Nanobody mutations against a septum formation family protein

The target was a septum formation family protein from Humibacillus xanthopallidus.

Target sequence: MLYITVVDCSATHDAEVTLRALLTGTRKWPGDDAVDAAAEARCNAAFASYVGVPFEQSRLETDFYTTDRTGWSAGDRRLICLVYDPDNTSLTRSLRGSHL

Starting nanobody, numbered sequentially rather than by an antibody scheme: QVQLVESGGGLVQPGGSLRLSCAASGFTSAYLIRNWYRQVPGQGLEWVTSISHSGTAKYADSVKGRFTVSRDNPKSTVSLQMNSLKPEDTGVYYCMAGRRFTDRPPHWGQGTQVTVSS

This is the structural model for those sequences.
Amino acid sequence: MLYITVVDCSATHDAEVTLRALLTGTRKWPGDDAVDAAAEARCNAAFASYVGVPFEQSRLETDFYTTDRTGWSAGDRRLICLVYDPDNTSLTRSLRGSHL
Amino acid sequence: QVQLVESGGGLVQPGGSLRLSCAASGFTSAYLIRNWYRQVPGQGLEWVTSISHSGTAKYADSVKGRFTVSRDNPKSTVSLQMNSLKPEDTGVYYCMAGRRFTDRPPHWGQGTQVTVSS
């Protein structure tokens, strides 16, 4: 798990957290593809609620941080969903409710 | 396992056209295929074009106006239409898939050869 720096959306920023959540599953590592699919499903839902339009209809991008095999084996289930504007890395207003 | 496969390369005369395709298997989402690169003989790897999940494209100056990238998300493919081909477009073309906020390396295809020659 990488560390991320969190700032107020009124300060200059390049991405926004749309969801902090825990993935579910047994201790057995599900594989990169399965974890990414679960994260994507959660983050697409969070994107729609946060931005106001579904990801498939938006010009904004979504992404996520999630645990790896080592973290999963140690019990880490953390998911952080993100939204960003691919054309503007110096945002000074929130993307929440933007319908972009 | 994620696999990217380029196709559509070949030998073409100057001024001709080719359409490259990049298809993914093992992906849960086609939107991760974002870029085309090429390896030109005697030079390093060169970025050619990018496309966002929504279809917004960017191009290197050397191909702008001649190449068009597009995507078909239901079919998990990204295509590169190459028109008005020049000998300097000769090279191996690679598609690449990746996410911005990850430590995982991007996925590369095996490449498809494009040769523009008389």

All structures and changes in binding described here were predicted by computation, not measured.

The first candidate was His53Lys + Arg99Asp. In the binder's CDR2, His53 had rested against target Phe55 and Glu61 and hydrogen-bonded to the backbone of Ser58 and Leu60. In CDR3, Arg99 had formed a salt bridge with target Asp63 and a hydrogen bond to the Phe64 backbone. Predicted affinity fell sharply, and the starting design remained the parent sequence. No reliable binding pose emerged. An acid facing target Asp63 was a plausible cause, although this candidate could not separate the two mutations.

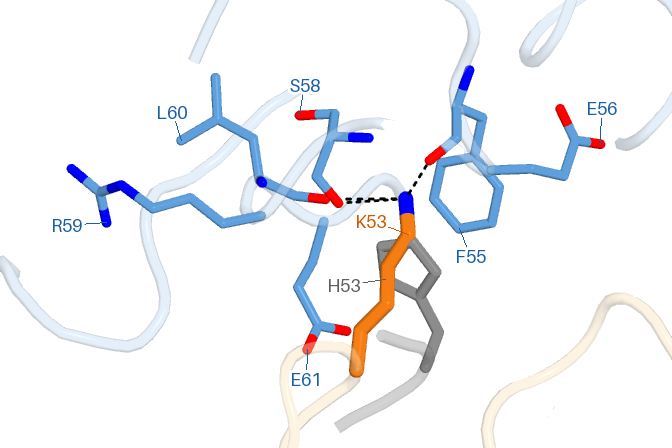
His53Lys near target Phe55, Ser58, Leu60 and Glu61, with the old side chain gray, the new one orange and target residues blue. Dashes in these pictures mark polar contacts in a single prediction; a bond that most other predictions lack is treated as absent in the text.

Arg104Glu reversed the charge of a CDR3 residue that had formed salt bridges with target Asp32 and Asp36. The candidate came out far behind in the prediction and was dropped. It could not be placed on the target with confidence, probably because glutamate turned attraction to this acidic helix into repulsion.

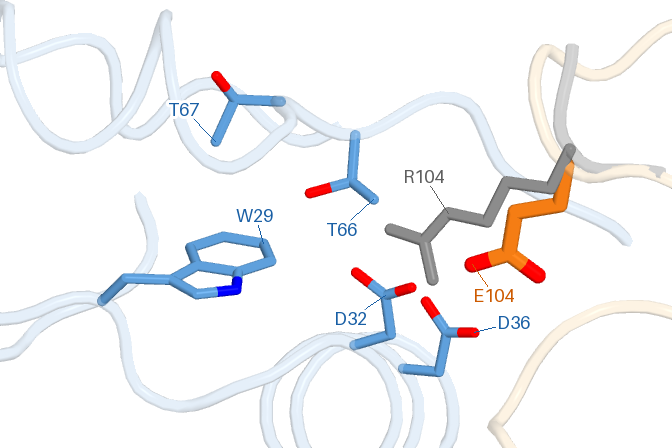
Arg104Glu laid onto the parent's pose, near target Trp29, Asp32 and Asp36.

Ser29Arg + Ser52Glu + Arg99Pro changed all three binding loops. Ser29 in CDR1 had hydrogen-bonded to target Glu40, Ser52 in CDR2 had grazed target Glu61, and Arg99 had held target Asp63 and Phe64. The combination underperformed badly in silico, leaving the parent sequence unchanged. Its pose was uncertain. Proline removed a positive charge and may have distorted CDR3, while Glu52 may have repelled target Glu61, but no single mutation could be blamed.

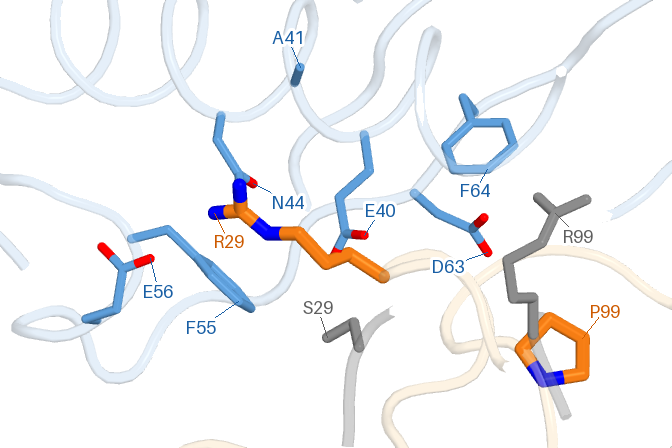
Ser29Arg and Arg99Pro laid onto the parent's pose, with target Glu40, Asn44, Asp63 and Phe64.

Arg99Asp alone replaced the arginine that had paired with target Asp63 and lain against Phe64. Predicted affinity dropped steeply, and the mutation was discarded. Again there was no dependable pose. This reversal was therefore damaging even without His53Lys, most likely because it set two carboxylates side by side.

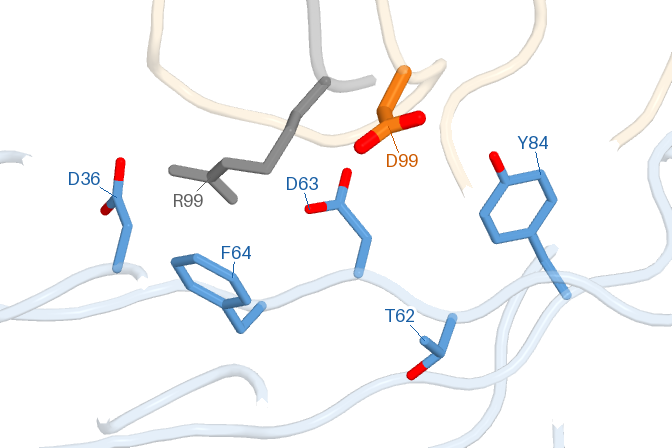
Arg99Asp beside target Asp36, Asp63 and Phe64.

Ser29Asp placed an acid where the CDR1 serine had hydrogen-bonded to target Glu40. It came out behind in the prediction and was not kept. Asp29 found no lasting partner, the pose shifted, and binder His53 lost its contacts with target Ser58 and Glu61. Repulsion from Glu40 may have moved the binder enough to disturb the neighboring loop.

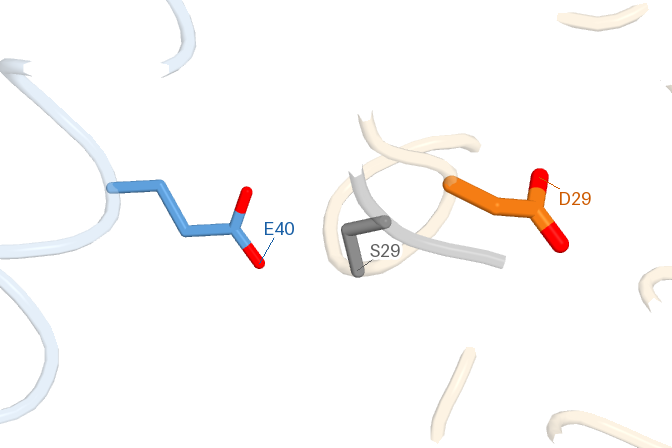
Ser29Asp next to target Glu40.

Gly26Ala + Ser54Asp + Lys58Glu altered one CDR1 and two CDR2 positions. Ser54 had brushed target Ser58 and Arg59, while the other two had made no persistent contact. Predicted affinity was about level, so the parent sequence stayed. Asp54 settled against target Arg59, and binder His53 gained a hydrogen bond to the target Phe55 backbone. These acids were perhaps tolerated because one met a positive residue and the other stayed clear of the target.

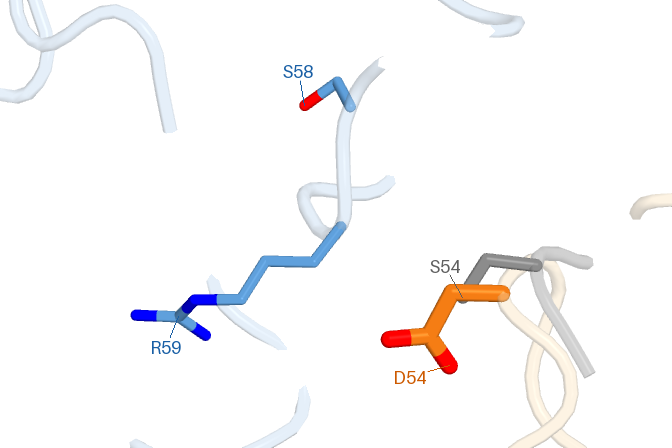
Ser54Asp with target Ser58 and Arg59.

Ser52Gly + Thr56Ser + Pro105Asn changed CDR2 and CDR3. Ser52 had lightly touched target Glu61, and neither Thr56 nor Pro105 had had a steady partner. This candidate outperformed the starting design in silico and became the parent sequence. Asn105 lay against target Asp32 and hydrogen-bonded to Asp33 and Asp36, while binder Ser56 bonded to target Asp87. Binder Tyr31 also gained contacts with target Glu40, Cys43 and Asn44, although some others were lost, including binder Arg34's salt bridge to target Glu61. Neutral hydrogen-bond donors plausibly suited these carboxylates, but the credit belonged to the three mutations together.

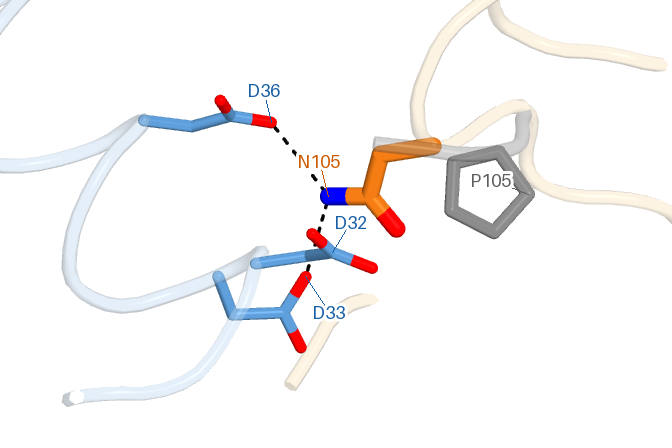
Pro105Asn near target Asp32, Asp33 and Asp36, with the earlier binder laid onto the candidate's pose.

Gly52Lys + Arg99Ile replaced the glycine skirting target Glu61 and the arginine that now bridged target Asp36 and Asp63. The pair came out far behind in the prediction and was set aside. No convincing complex was found. Isoleucine could not form either salt bridge, and lysine may have crowded the space beside CDR2.

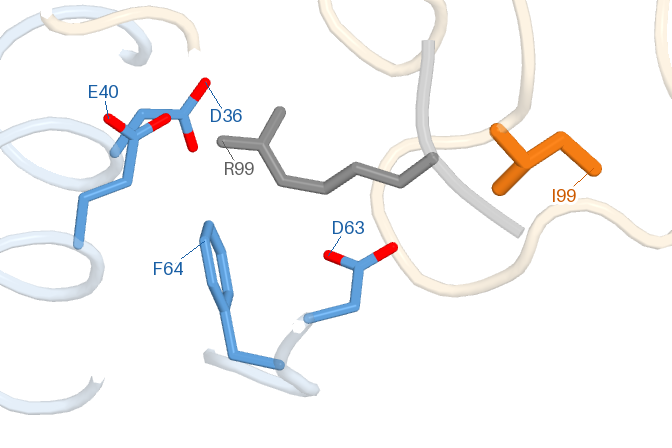
Arg99Ile among target Asp36, Glu40, Asp63 and Phe64.

Phe27Leu + Arg99Val + Arg100Leu introduced three aliphatic side chains. Phe27 in CDR1 had leaned on target Ala37 and Glu40, and Arg99 had paired with target Asp36 and Asp63. Arg100 had touched target Tyr84 and bonded through its backbone to Asp63. Predicted affinity fell, and the parent sequence was retained. Leu27 lost contact and Val99 kept only target Phe64, whereas Leu100 preserved both of its predecessor's interactions. The losses at positions 27 and 99 probably outweighed new CDR3 contacts with target Tyr65, Thr66 and Thr67.

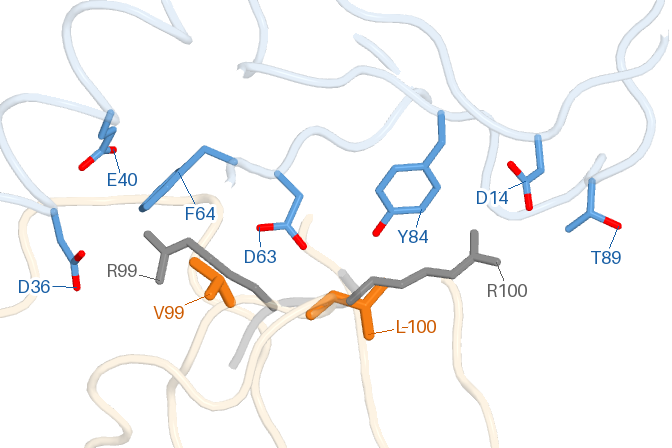
Arg99Val and Arg100Leu with target Asp36, Asp63, Phe64 and Tyr84.

Phe101Thr replaced a CDR3 ring that had nestled among target Asp14, Ala15, Asp63, Leu82 and Tyr84. It underperformed in silico and was not carried forward. Thr101 kept the backbone hydrogen bond to target Asp63, added one from its side chain and touched Tyr65, but it missed the ring's other four partners. The extra polar bond apparently did not repay the lost packing.

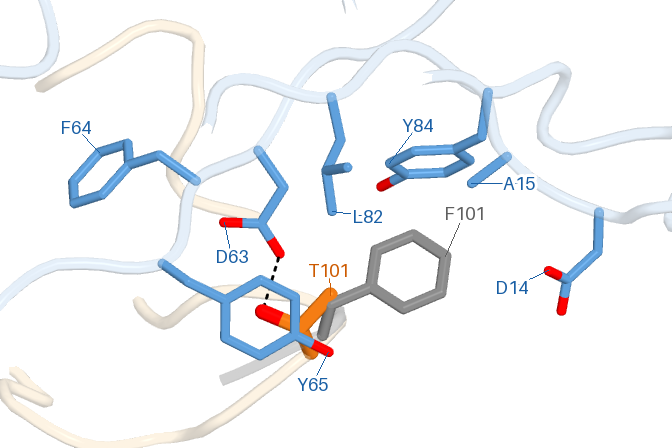
Phe101Thr among target Ala15, Asp63, Tyr65, Leu82 and Tyr84.

Phe101Leu exchanged the same ring, with its five target partners, for a branched hydrophobic side chain. The fall in predicted affinity was large, and phenylalanine stayed. Leu101 still reached target Asp63, Leu82 and Tyr84, but not Asp14 or Ala15. Both substitutions suggested that the site favored the ring's size and shape, beyond hydrophobicity alone. The contacts did not clearly explain why leucine cost more than threonine.

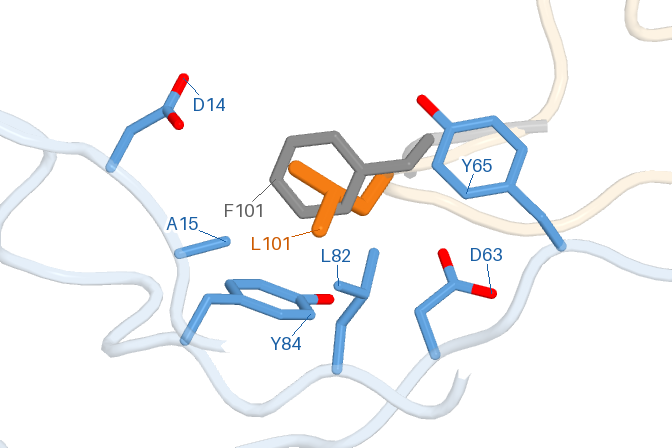
Phe101Leu with target Asp14, Ala15, Leu82 and Tyr84.

Phe27His + Phe101Leu + Asn105Trp involved three patches. Phe27 had contacted target Ala37 and Glu40, Phe101 the site around target Leu82, and Asn105 target Asp32, Asp33 and Asp36. The candidate trailed far behind in the prediction and was dropped. Its placement could not be trusted. Phe101Leu had already been very costly alone, so the effects of the other two mutations remained unknown.

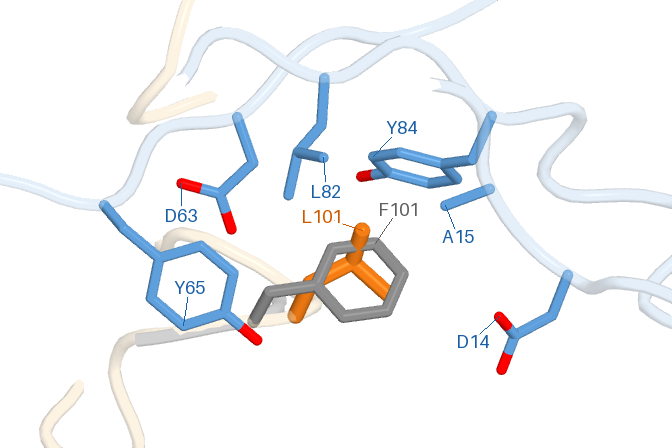
Phe101Leu in the triple mutant, near target Ala15, Asp63, Leu82 and Tyr84.

Tyr31Gln changed a CDR1 residue that had hydrogen-bonded to the backbone of target Glu40 and Asn44 and also touched Cys43, Phe55, Thr62 and Phe64. Predicted affinity rose, making this the parent sequence. Gln31 lay against target Glu40, Phe55 and Thr62 and hydrogen-bonded to Asn44, while binder Arg99 lost its salt bridge to target Asp36. The contacts alone did not explain the gain, though a slimmer, flexible amide may have fitted more easily against the helix.

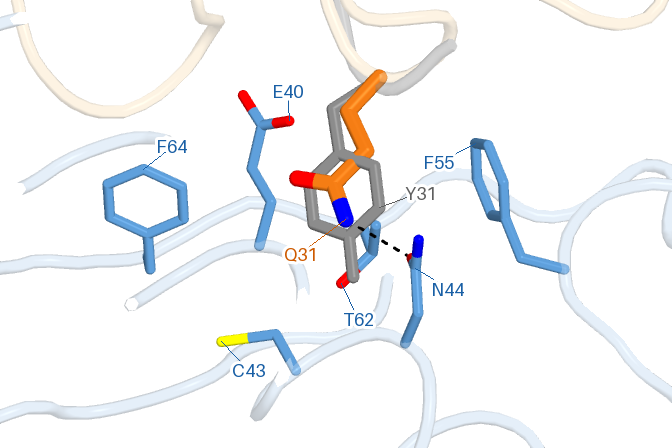
Tyr31Gln beside target Glu40, Asn44, Phe55 and Thr62.

Arg100Leu + Arg104Ile replaced two CDR3 arginines. Arg100 had contacted target Asp63 and Tyr84, while Arg104 had bridged target Asp32 and Asp36 and touched Asp68. The candidate underperformed heavily in silico and was discarded. No pose was well supported. Since Leu100 had earlier preserved its contacts, losing Arg104 was the likelier cause, though this was not isolated.

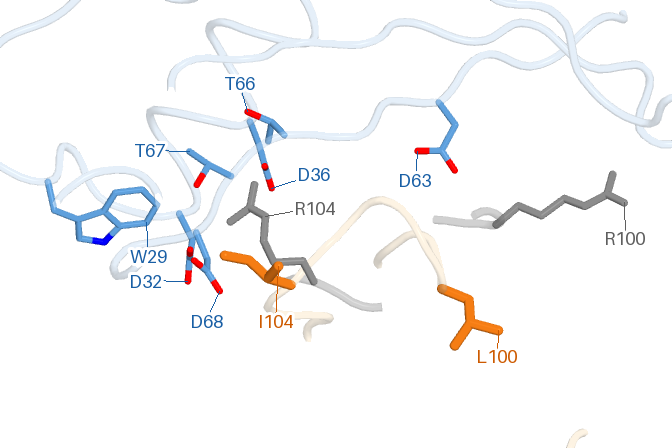
Arg104Ile and Arg100Leu laid onto the parent's pose, with target Asp32, Asp36, Asp63 and Asp68.

Thr102Asn altered a CDR3 residue that had only skimmed target Asp63 and Phe64. It came out ahead in the prediction and joined the parent sequence. Asn102 hydrogen-bonded through its backbone to target Asp63 and through its side chain to the Phe64 backbone. The longer amide probably fastened the loop more closely to this strand.

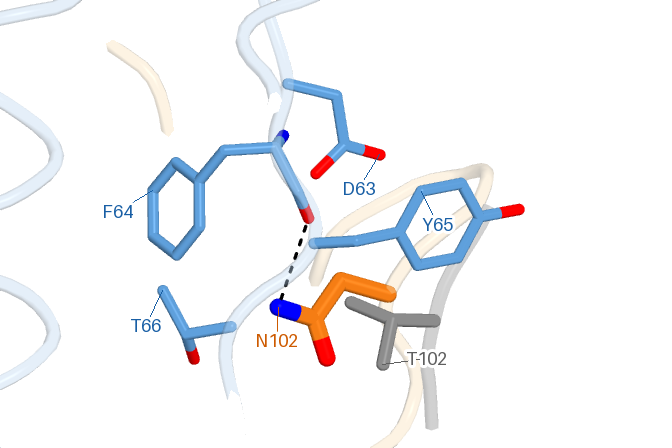
Thr102Asn along target Asp63, Phe64, Tyr65 and Thr66.

Thr28Ile + Arg100Val changed a CDR1 residue without a regular partner and the arginine that had contacted target Asp63 and Tyr84. Predicted affinity was essentially unchanged, and neither mutation was adopted. Ile28 stayed unengaged, while Val100 kept both the backbone bond and the packing. Elsewhere, binder Ile33 and Ser54 met target Glu61 and Arg59, respectively, and binder Arg104 left target Asp68. Position 100 seemed to rely on its backbone and nonpolar surface more than its charge.

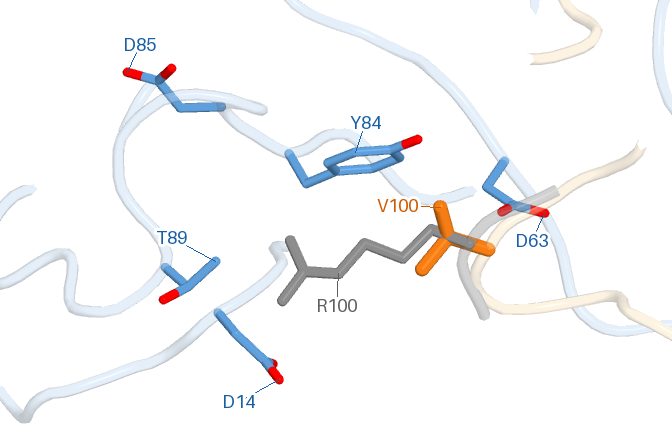
Arg100Val near target Asp14, Asp63 and Tyr84.

Leu32Arg + Arg34Met changed two CDR1 residues, neither of which had consistently touched the target in the parent sequence. Predicted affinity rose, and both were carried forward. Arg32 formed a salt bridge with target Asp36, while Met34 remained unengaged. Binder Arg104 gave up its own bridge to Asp36, and hydrogen bonds from binder Ser29 to target Glu40 and from binder Gln31 to target Asn44 disappeared. Moving a positive charge within reach of the acidic helix plausibly helped, but neither mutation was tested alone.

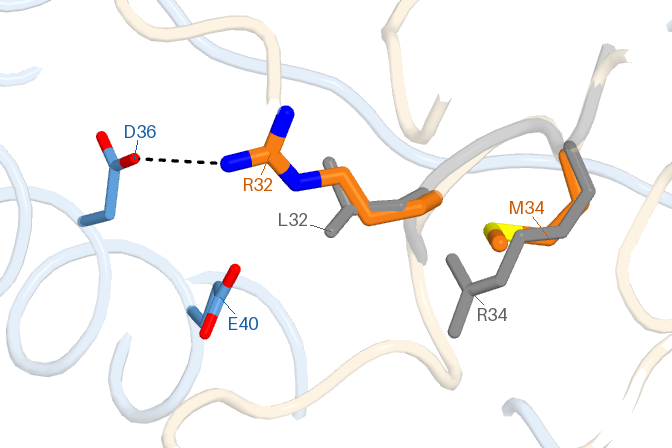
Leu32Arg and Arg34Met with target Asp36 and Glu40.

That candidate was the best overall and came out far ahead of the starting design in the prediction, with a confidently modelled interface. It carried Tyr31Gln + Leu32Arg + Arg34Met + Ser52Gly + Thr56Ser + Thr102Asn + Pro105Asn.

Final sequence: QVQLVESGGGLVQPGGSLRLSCAASGFTSAQRIMNWYRQVPGQGLEWVTSIGHSGSAKYADSVKGRFTVSRDNPKSTVSLQMNSLKPEDTGVYYCMAGRRFNDRNPHWGQGTQVTVSS

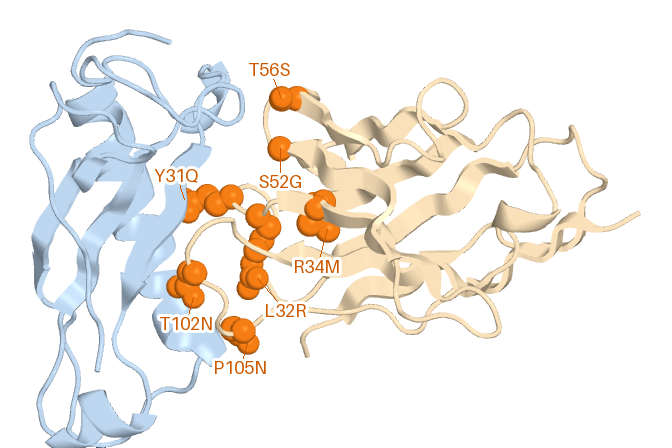
The final complex, with the target pale blue, the binder pale orange and side chains that differ from the start as orange spheres.

The predictions favored a binder that met this acidic surface with arginines and neutral hydrogen-bond donors. In the final model, binder Arg32, Arg99 and Arg104 paired with target Asp36, Glu40 and Asp32, respectively. CDR3 carried much of the interface: the backbone at positions 100 to 102 held target Asp63, Phe101 filled the site around target Leu82 and Tyr84, and Asn102 and Asn105 bonded to the strand and the acidic helix. Glutamine was preferred to tyrosine at binder position 31, while His53 and Ser56 tied CDR2 to target loops.

The predictions disfavored acids at binder positions 29, 99 and 104 and smaller side chains at 101, and every candidate lacking Arg99 or Arg104 fell behind. There was more latitude at position 100, which accepted valine, and at 54 and 58, where acids were tolerated without a predicted gain.